# Nanobody substitutions at a strand-rich site on FabZ

A lone tyrosine, set on a β-strand among aliphatic and charged side chains, distinguished the site studied here on Neorickettsia FabZ, a 3-hydroxyacyl-[acyl-carrier-protein] dehydratase. The binder was a 125-residue nanobody. All structures and binding outcomes were computed rather than measured.

Target sequence: MGAGDVLLSREEIKKRIPHRDPFLFLDEVVKIDRESQSIVCRWKPASNAWFFQGHFPGFPITPGVLLIEALAQAAGVYAMMTVEEKYHKKPFFFASIEKAKFKKPVLPDTQLLLNATLLKKSMNFWKFEAGAYIADELCVEATIMATIQSE

Starting nanobody: QVQLQESGGGLVQPGGSLRLSCAASGFTASLTQLGWFRQAPGKEREFVAASSRSGGSTNYADSVKGRFTISTDNAKNTVYLQMNSLNSGDTAVYYCAARHAIKDVSSGLSSYTYWGQGTQVTVSS

Here is the predicted structure of the unmutated complex.
């Protein structure tokens, strides 16, 4: 599979994480790299998405917190690819969000690449460095720690 | 923009040890993997070792397995190469390299995007 090809469709993503519309912010996975322990997903926030109605009337901008959520969903897909299928679709909870920076606004219909790179895994906790990109330009970054619900 | 700075090179006797460091600065959130390459005079640059950011995935060239150890310190954005049991075949300029999070998706090719200036390691026999 060449770079940029769809590795997992939106329907295949739904088999790995429990998120659903209107709170699924991944369109497809385009890379899973075991050597770098990283994932790249695509998301294009559609101009008719619910959150643009109130954020902000007259000048729609993708909410920064939803960009962080999208990054966490990308990290969740990676984490779920490393565990047994019986854990798929279990809730993936934030433990912390650190060093979040919002460098450029993301307008409607902007194609994003969403990366998550594993920094540390300890038992059922994963720590990722994550970033959202417009082309090659980083627009949002954060360090995300999360866990899969075991009980 | 990312900058990589190597240090720790030098002159060492056969059988000796050195520890190389590579500090990444600037836009380091974009990096997924850090590694080391080397180039001896008149030879092509060759892969030495690479590590994921977590340290959970490491790879080594066959010629250095068991002698070299790569490790990472994400708090300092630094990767290390511990080189033990050095021999004359290890004499080279050692380069730190790093992969960008998304550039190989956009280019269609896996490659190291960022490179340091190199540090000389000389094993005198």
């Amino acid at each position: 599979m060449g770079a940029g090809d769809v590795l997992l469709s939106r329907e295949e993503i739904k088999k790995r994480i429990p998120h659903r519309d209107p709170f699924l912010f991944l369109d497809e996975v385009v890379k899973i790299d075991r050597e770098s322990q990283s994932i790249v997903c695509r998301w294009k926030p559609a101009s008719n998405a619910w959150f643009f109605q109130g954020h902000f009337p007259g000048f729609p901008i993708t909410p920064g917190v939803l960009l962080i959520e999208a990054l966490a969903q990308a990290a969740g897909v990676y984490a779920m690819m490393t565990v047994e299928e019986k854990y798929h679709k279990k809730p993936f909870f934030f433990a912390s969000i650190e060093k979040a920076k919002f460098k450029k606004p993301v307008l409607p219909d902007t194609q994003l690449l969403l990366n998550a790179t594993l920094l540390k895994k300890s038992m059922n906790f994963w720590k990722f460095e994550a970033g959202a990109y417009i082309a090659d330009e980083l627009c949002v970054e954060a360090t995300i720690m999360a866990t899969i619900q075991s009980e | 923009q990312v900058q990589l700075q190597e240090s720790g090179g030098g002159l060492v006797q056969p059988g000796g040890s050195l520890r190389l460091s590579c500090a990444a600065s600037g836009f380091t959130a974009s990096l997924t993997q850090l590694g080391w390459f080397r180039q001896a005079p008149g030879k092509e640059r060759e892969f030495v070792a690479a590590s994921s950011r977590s340290g959970g995935s490491t790879n080594y060239a066959d010629s250095v397995k068991g002698r070299f150890t790569i490790s990472t310190d994400n708090a300092k954005n630094t990767v290390y190469l511990q080189m033990n049991s050095l021999n004359s075949g290890d004499t080279a300029v050692y380069y730190c390299a790093a992969r960008h999070a998304i550039k190989d998706v956009s280019s269609g090719l896996s490659s190291y995007t960022y490179w340091g200036q190199g540090t000389q390691v000389t094993v005198s026999s």

Numbering runs sequentially along each chain, not by an antibody scheme. Each variant was made from, and compared with, the best design so far, called the incumbent. Substitutions came in pairs, so individual contributions could only be inferred.

## 1. Positions 52 and 104

Ser52 to Gly and Asp104 to Asn were predicted to destabilize the complex severely. In CDR2, Ser52 had hydrogen-bonded to the target's Gln37, while Asp104 in CDR3 had formed a salt bridge with its Lys31. Neither replacement held a steady contact and the pose shifted, plausibly because a hydroxyl and a complementary charge were gone.

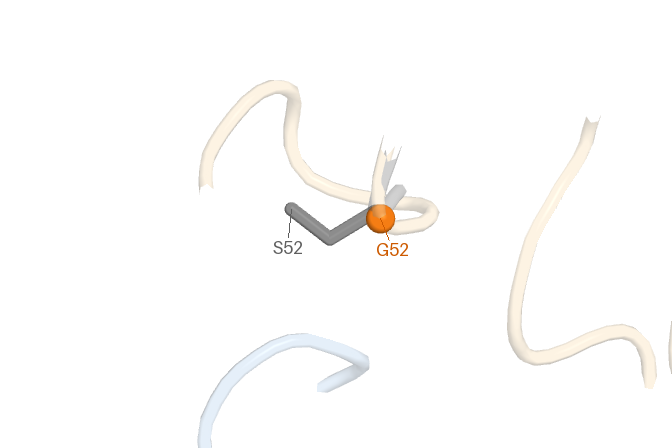
Ser52 to Gly, with the old binder laid onto the new pose and no target residue near enough to draw; close-ups show old side chains gray, new ones orange and target residues blue. Throughout, dashed lines are the polar contacts of just the one model drawn; the text goes by what most predictions agree on, which may be fewer bonds.

## 2. Positions 30 and 101

With Ser30 to Asn and Ala101 to Pro, the modelled interface improved. Serine had only grazed FabZ Tyr133, whereas the longer asparagine hydrogen-bonded to it, and neighbouring CDR1 residues gained hydrogen bonds to the target's Tyr133 and Glu129. Proline kept alanine's packing against target Asn115 and may have stiffened CDR3. This variant became the incumbent.

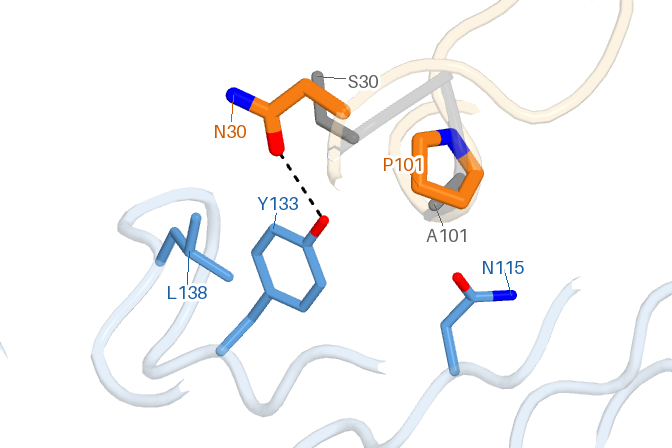
Ser30 to Asn and Ala101 to Pro, with target Asn115, Tyr133 and Leu138.

## 3. Positions 53 and 100

The variant carrying Arg53 to Lys and His100 to Leu was expected to be a much weaker binder, and no reliable pose emerged. Arg53 had rested on the target's Thr117 and Leu119 and paired with Glu129, while His100 lay against Tyr133. Lysine preserved the charge, suggesting that arginine's shape, histidine's ring or both mattered.

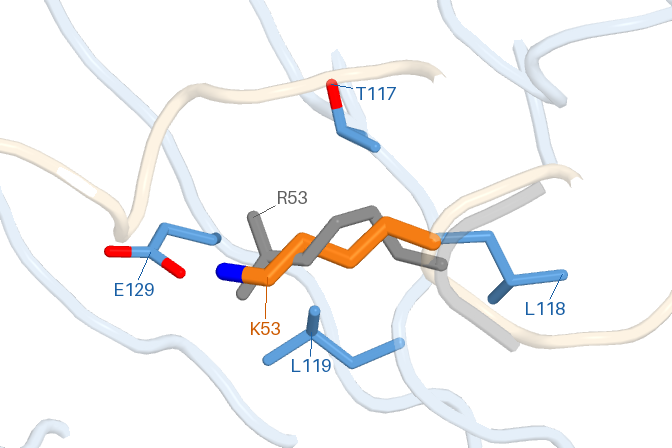
Arg53 to Lys, laid onto the earlier pose, with target Thr117, Leu118, Leu119 and Glu129.

## 4. Positions 52 and 106

Ser52 to Phe with Ser106 to Asn was predicted to be very harmful, leaving the nanobody without a convincing placement. The serines had hydrogen-bonded to FabZ Gln37 and Asp136, respectively. A phenyl ring cannot replace the first bond and may have crowded that spot.

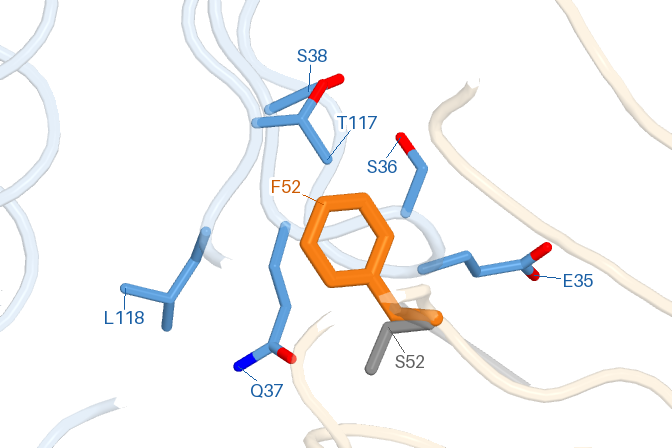
Ser52 to Phe, laid onto the earlier pose, near target Ser36, Gln37 and Ser38.

## 5. Positions 102 and 105

The modelled interface deteriorated sharply with Ile102 to Arg and Val105 to Met, and the pose became uncertain. Ile102 had packed against target Val40, Leu113, Tyr133 and Asp136, and Val105 against Val30, Lys31 and Leu113. This largely nonpolar patch probably suited compact branched side chains better than long or charged ones.

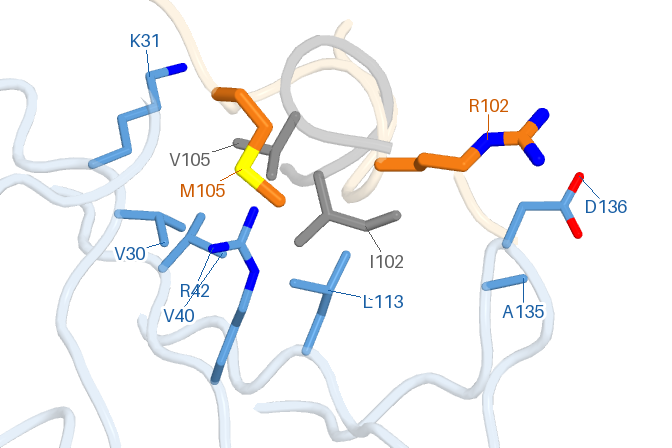
Ile102 to Arg and Val105 to Met, with target residues including Val30, Lys31, Val40 and Leu113.

## 6. Positions 56 and 57

Gly56 to Leu and Ser57 to Ile were predicted to be harmless but no real gain, so the incumbent stayed. Leucine, like glycine, only brushed the target's Gln37. Isoleucine lost serine's hydrogen bond to the Glu35 backbone yet still packed on Glu35 and Gln37, suggesting that this bond was dispensable.

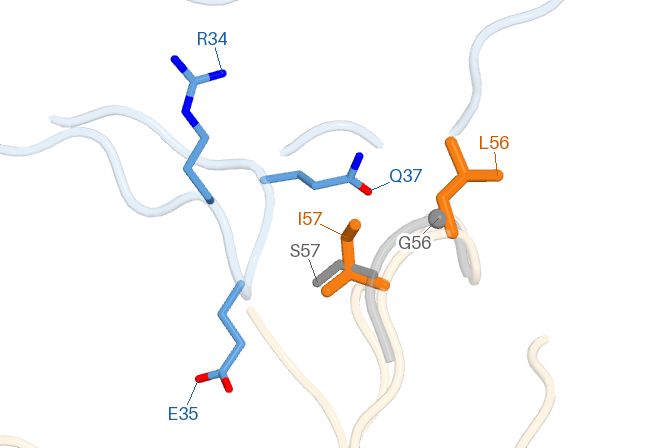
Gly56 to Leu and Ser57 to Ile, with target Arg34, Glu35 and Gln37.

## 7. Positions 27 and 57

Combining Phe27 to Arg with Ser57 to Leu was predicted to destabilize the complex greatly, and no dependable pose remained. Phe27 had lightly touched the target's Lys103 and Glu141, so arginine may have been repelled by the lysine. Position 57 had accepted isoleucine, although leucine's different branching could also have contributed.

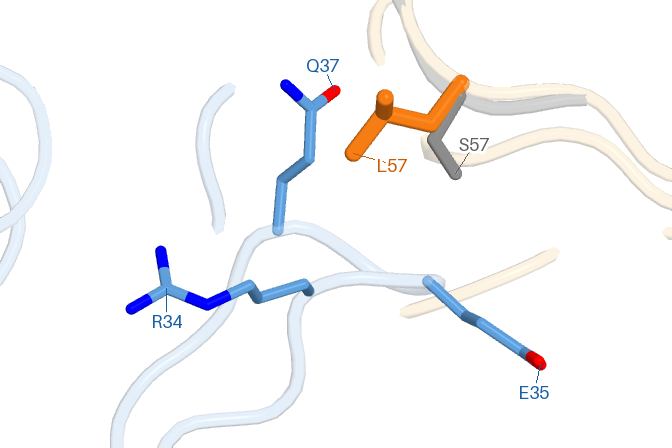
Ser57 to Leu, laid onto the earlier pose, with target Arg34, Glu35 and Gln37.

## 8. Positions 53 and 59

Arg53 to Gln and Asn59 to Asp gave what was expected to be a far weaker binder, with an unresolved pose. Glutamine could not maintain the salt bridge to FabZ Glu129, and aspartate put negative charge where asparagine had skimmed Glu35. Either could have been costly beside these acidic residues.

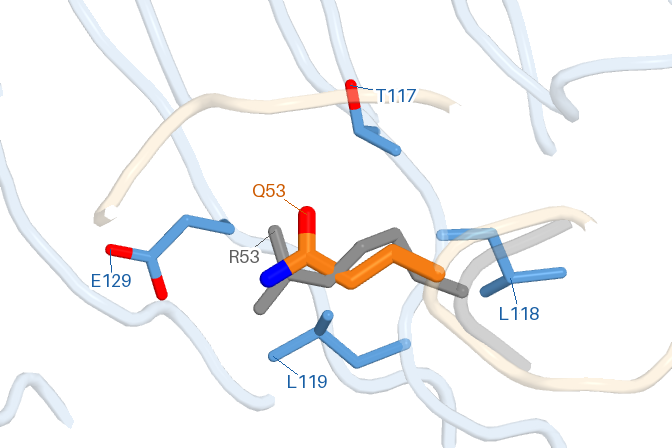
Arg53 to Gln, with target Thr117, Leu118, Leu119 and Glu129.

## 9. Positions 28 and 29

After Thr28 to Arg and Ala29 to Tyr, the modelled interface was about as good as before, and the incumbent was retained. Both positions lost their hydrogen bonds to target Glu129, and arginine approached the like-charged target Lys103. Tyr29 kept the backbone bond to Tyr133, though binder Asn30 lost its bond there. The contacts did not explain why these losses cost so little.

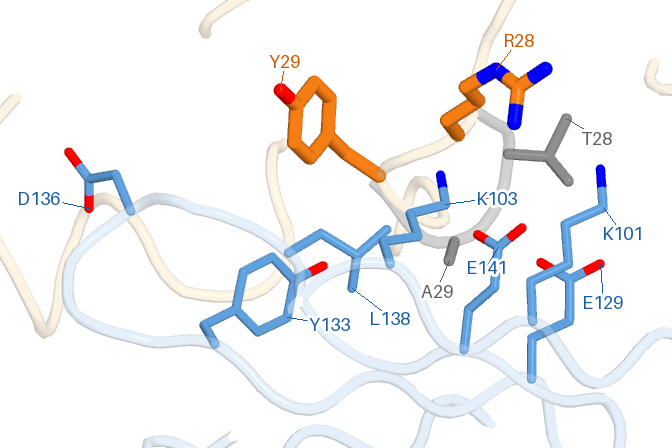
Thr28 to Arg and Ala29 to Tyr, with target residues including Lys103, Glu129, Tyr133 and Glu141.

## 10. Positions 53 and 104

Arg53 to Ser together with Asp104 to Arg was predicted to be highly harmful, and the model settled on no clear pose. Serine was presumably too short to cover the target's Thr117 and Leu119, and had no charge for Glu129. Arginine at 104 replaced the salt-bridge partner of Lys31 with a like charge.

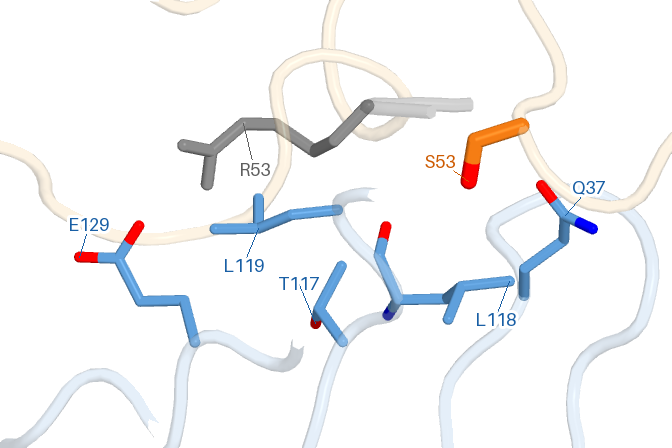
Arg53 to Ser, laid onto the earlier pose, near target Thr117, Leu119 and Glu129.

## 11. Positions 32 and 103

Thr32 to Tyr and Lys103 to Leu made the modelled interface deteriorate markedly, with no trustworthy pose. Thr32 had hydrogen-bonded to FabZ Ser38 and Thr117, in a space perhaps too tight for tyrosine. The binder's Lys103 had lain against target Asp136, a poor partner for leucine.

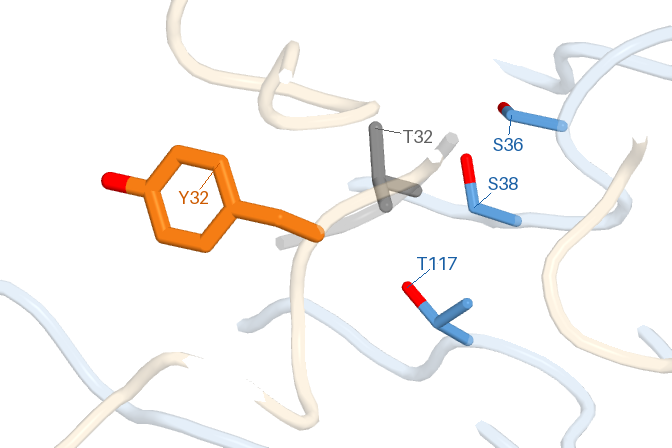
Thr32 to Tyr, laid onto the earlier pose, with target Ser36, Ser38 and Thr117.

## 12. Positions 52 and 99

A much weaker binder was expected from Ser52 to Gln and Arg99 to Trp, and its placement was doubtful. Tryptophan removed the charge that had paired with target Asp33. Glutamine, though polar, may have been too long to mimic serine against Ser36 and Gln37.

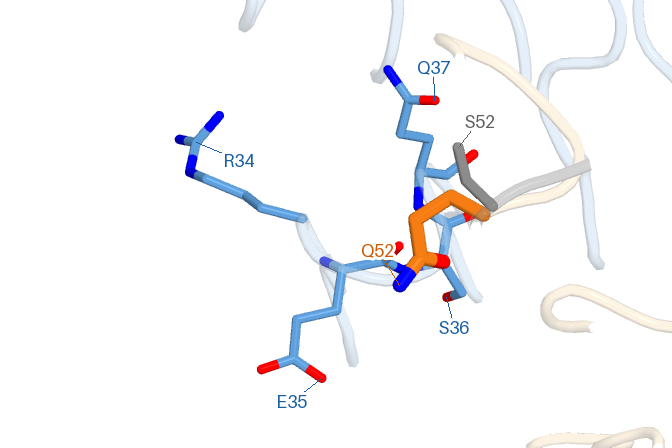
Ser52 to Gln, laid onto the earlier pose, with target Arg34, Glu35, Ser36 and Gln37.

## 13. Positions 32 and 59

Thr32 to Ala and Asn59 to Arg were predicted to stabilize the complex. Arginine turned a glancing contact with the target's Glu35 into a salt bridge, and binder Gln33 gained a hydrogen bond to the same glutamate. Alanine gave up threonine's hydrogen bonds, suggesting that small size mattered more at 32 than a hydroxyl. Both substitutions were carried forward.

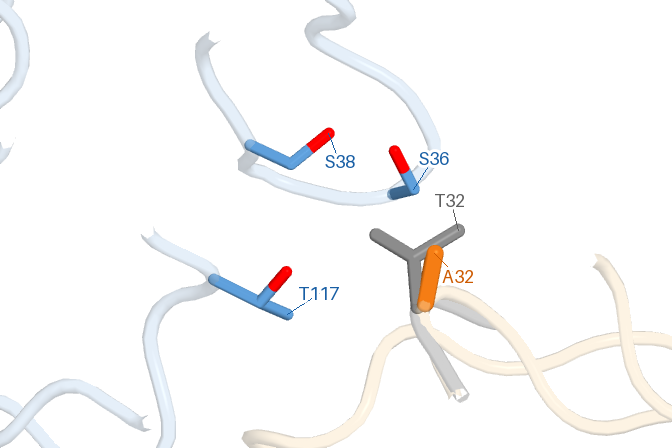
Thr32 to Ala, with target Ser36, Ser38 and Thr117.

## 14. Positions 53 and 101

Arg53 to Phe with Pro101 to Tyr was predicted to destabilize the complex badly, and no credible pose was found. Phenylalanine could not supply arginine's charge near FabZ Glu129. Pro101 had packed on Asn115 and hydrogen-bonded through its backbone to Lys31, a fit that a bulky ring might have disrupted.

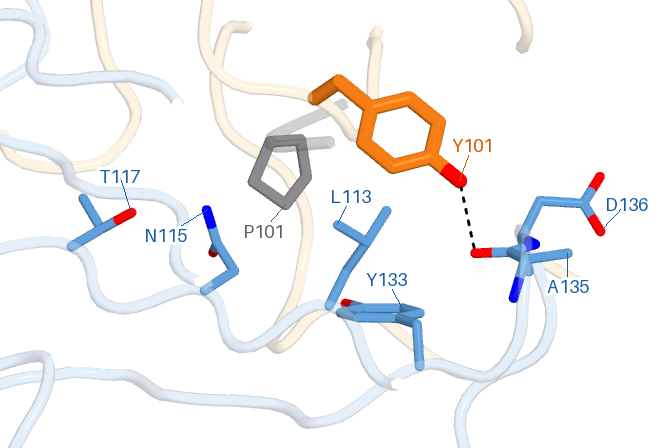
Pro101 to Tyr, with target residues including Asn115, Thr117 and Tyr133.

## 15. Positions 101 and 103

Pro101 to Leu and Lys103 to Gly were predicted to do substantial harm, leaving the pose undefined. Leucine may have been too large beside target Asn115. Glycine removed the side chain that had met Asp136 and could have loosened CDR3.

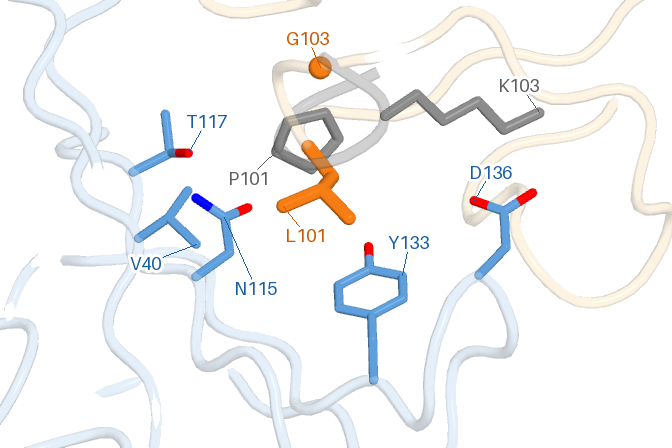
Pro101 to Leu and Lys103 to Gly, with target residues including Asn115, Tyr133 and Asp136.

## 16. Positions 27 and 56

The variant with Phe27 to Val and Gly56 to Ser was expected to be a stronger binder. Serine added a hydrogen bond to FabZ Gln37, which glycine had scarcely reached. Valine only grazed the target's Lys103 and Leu138, where phenylalanine had packed, so the new bond was the more visible explanation. This became the incumbent.

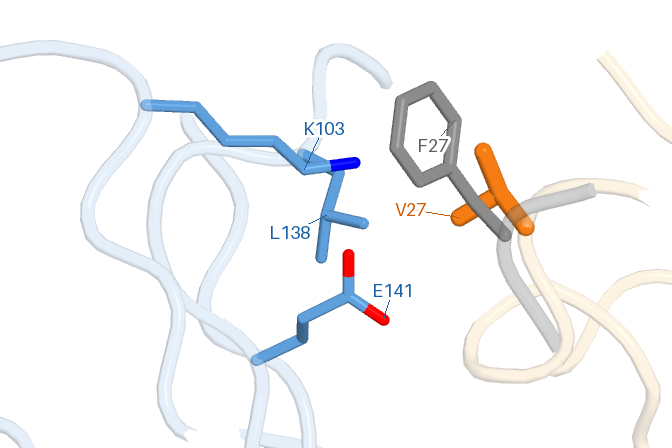
Phe27 to Val, with target Lys103, Leu138 and Glu141.

## 17. Positions 101 and 102

Pro101 to Val and Ile102 to Val left the modelled interface essentially level with the incumbent's and were not adopted. Val101 kept proline's contacts and also touched target Tyr133, while Val102 met the same residues as isoleucine. Compact nonpolar side chains apparently sufficed at both positions.

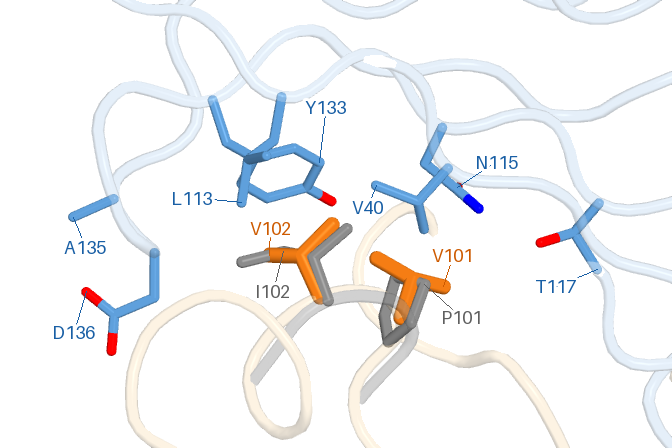
Pro101 to Val and Ile102 to Val, with target residues including Val40, Leu113, Asn115 and Tyr133.

## Final design and requirements of the site

Variant 16 was the best overall, with a confidently modelled interface, and was expected to be a far stronger binder than the start. It carried Phe27 to Val, Ser30 to Asn, Thr32 to Ala, Gly56 to Ser, Asn59 to Arg and Ala101 to Pro.

Final nanobody: QVQLQESGGGLVQPGGSLRLSCAASGVTANLAQLGWFRQAPGKEREFVAASSRSGSSTRYADSVKGRFTISTDNAKNTVYLQMNSLNSGDTAVYYCAARHPIKDVSSGLSSYTYWGQGTQVTVSS

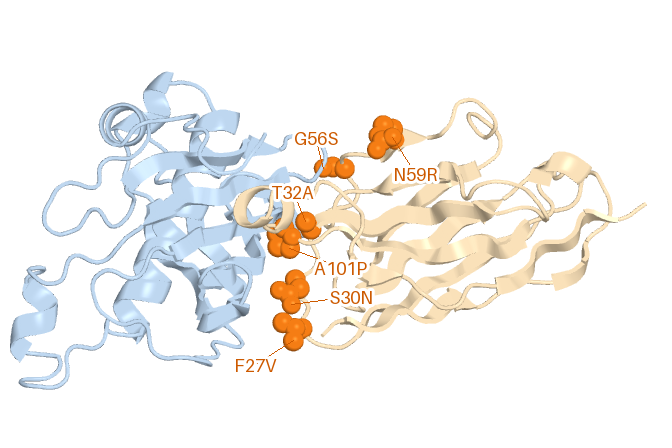
The final complex, with the target pale blue, the binder pale orange and side chains differing from the start as orange spheres.

The predictions favored compact nonpolar residues at binder positions 101, 102 and 105, against the target's Val30, Val40, Leu113, Asn115 and Tyr133. Around them, they favored complementary charges: binder Arg59 with Glu35, Arg99 with Asp33, Lys103 with Asp136 and Asp104 with Lys31. Small hydroxyl side chains at 52, 54 and 56 suited target Gln37, and Asn30 suited Tyr133.

Every variant replacing binder Ser52 or Arg53 fared far worse, although each carried another substitution, and the final Arg53 packed on Thr117 and Leu119 without a steady salt bridge. Positions 28, 29 and 57 tolerated some change. With the same caution about pairing, the predictions argued against bulk at 32, 52 and 101, charge at 102, and like charges facing each other at 59 or 104.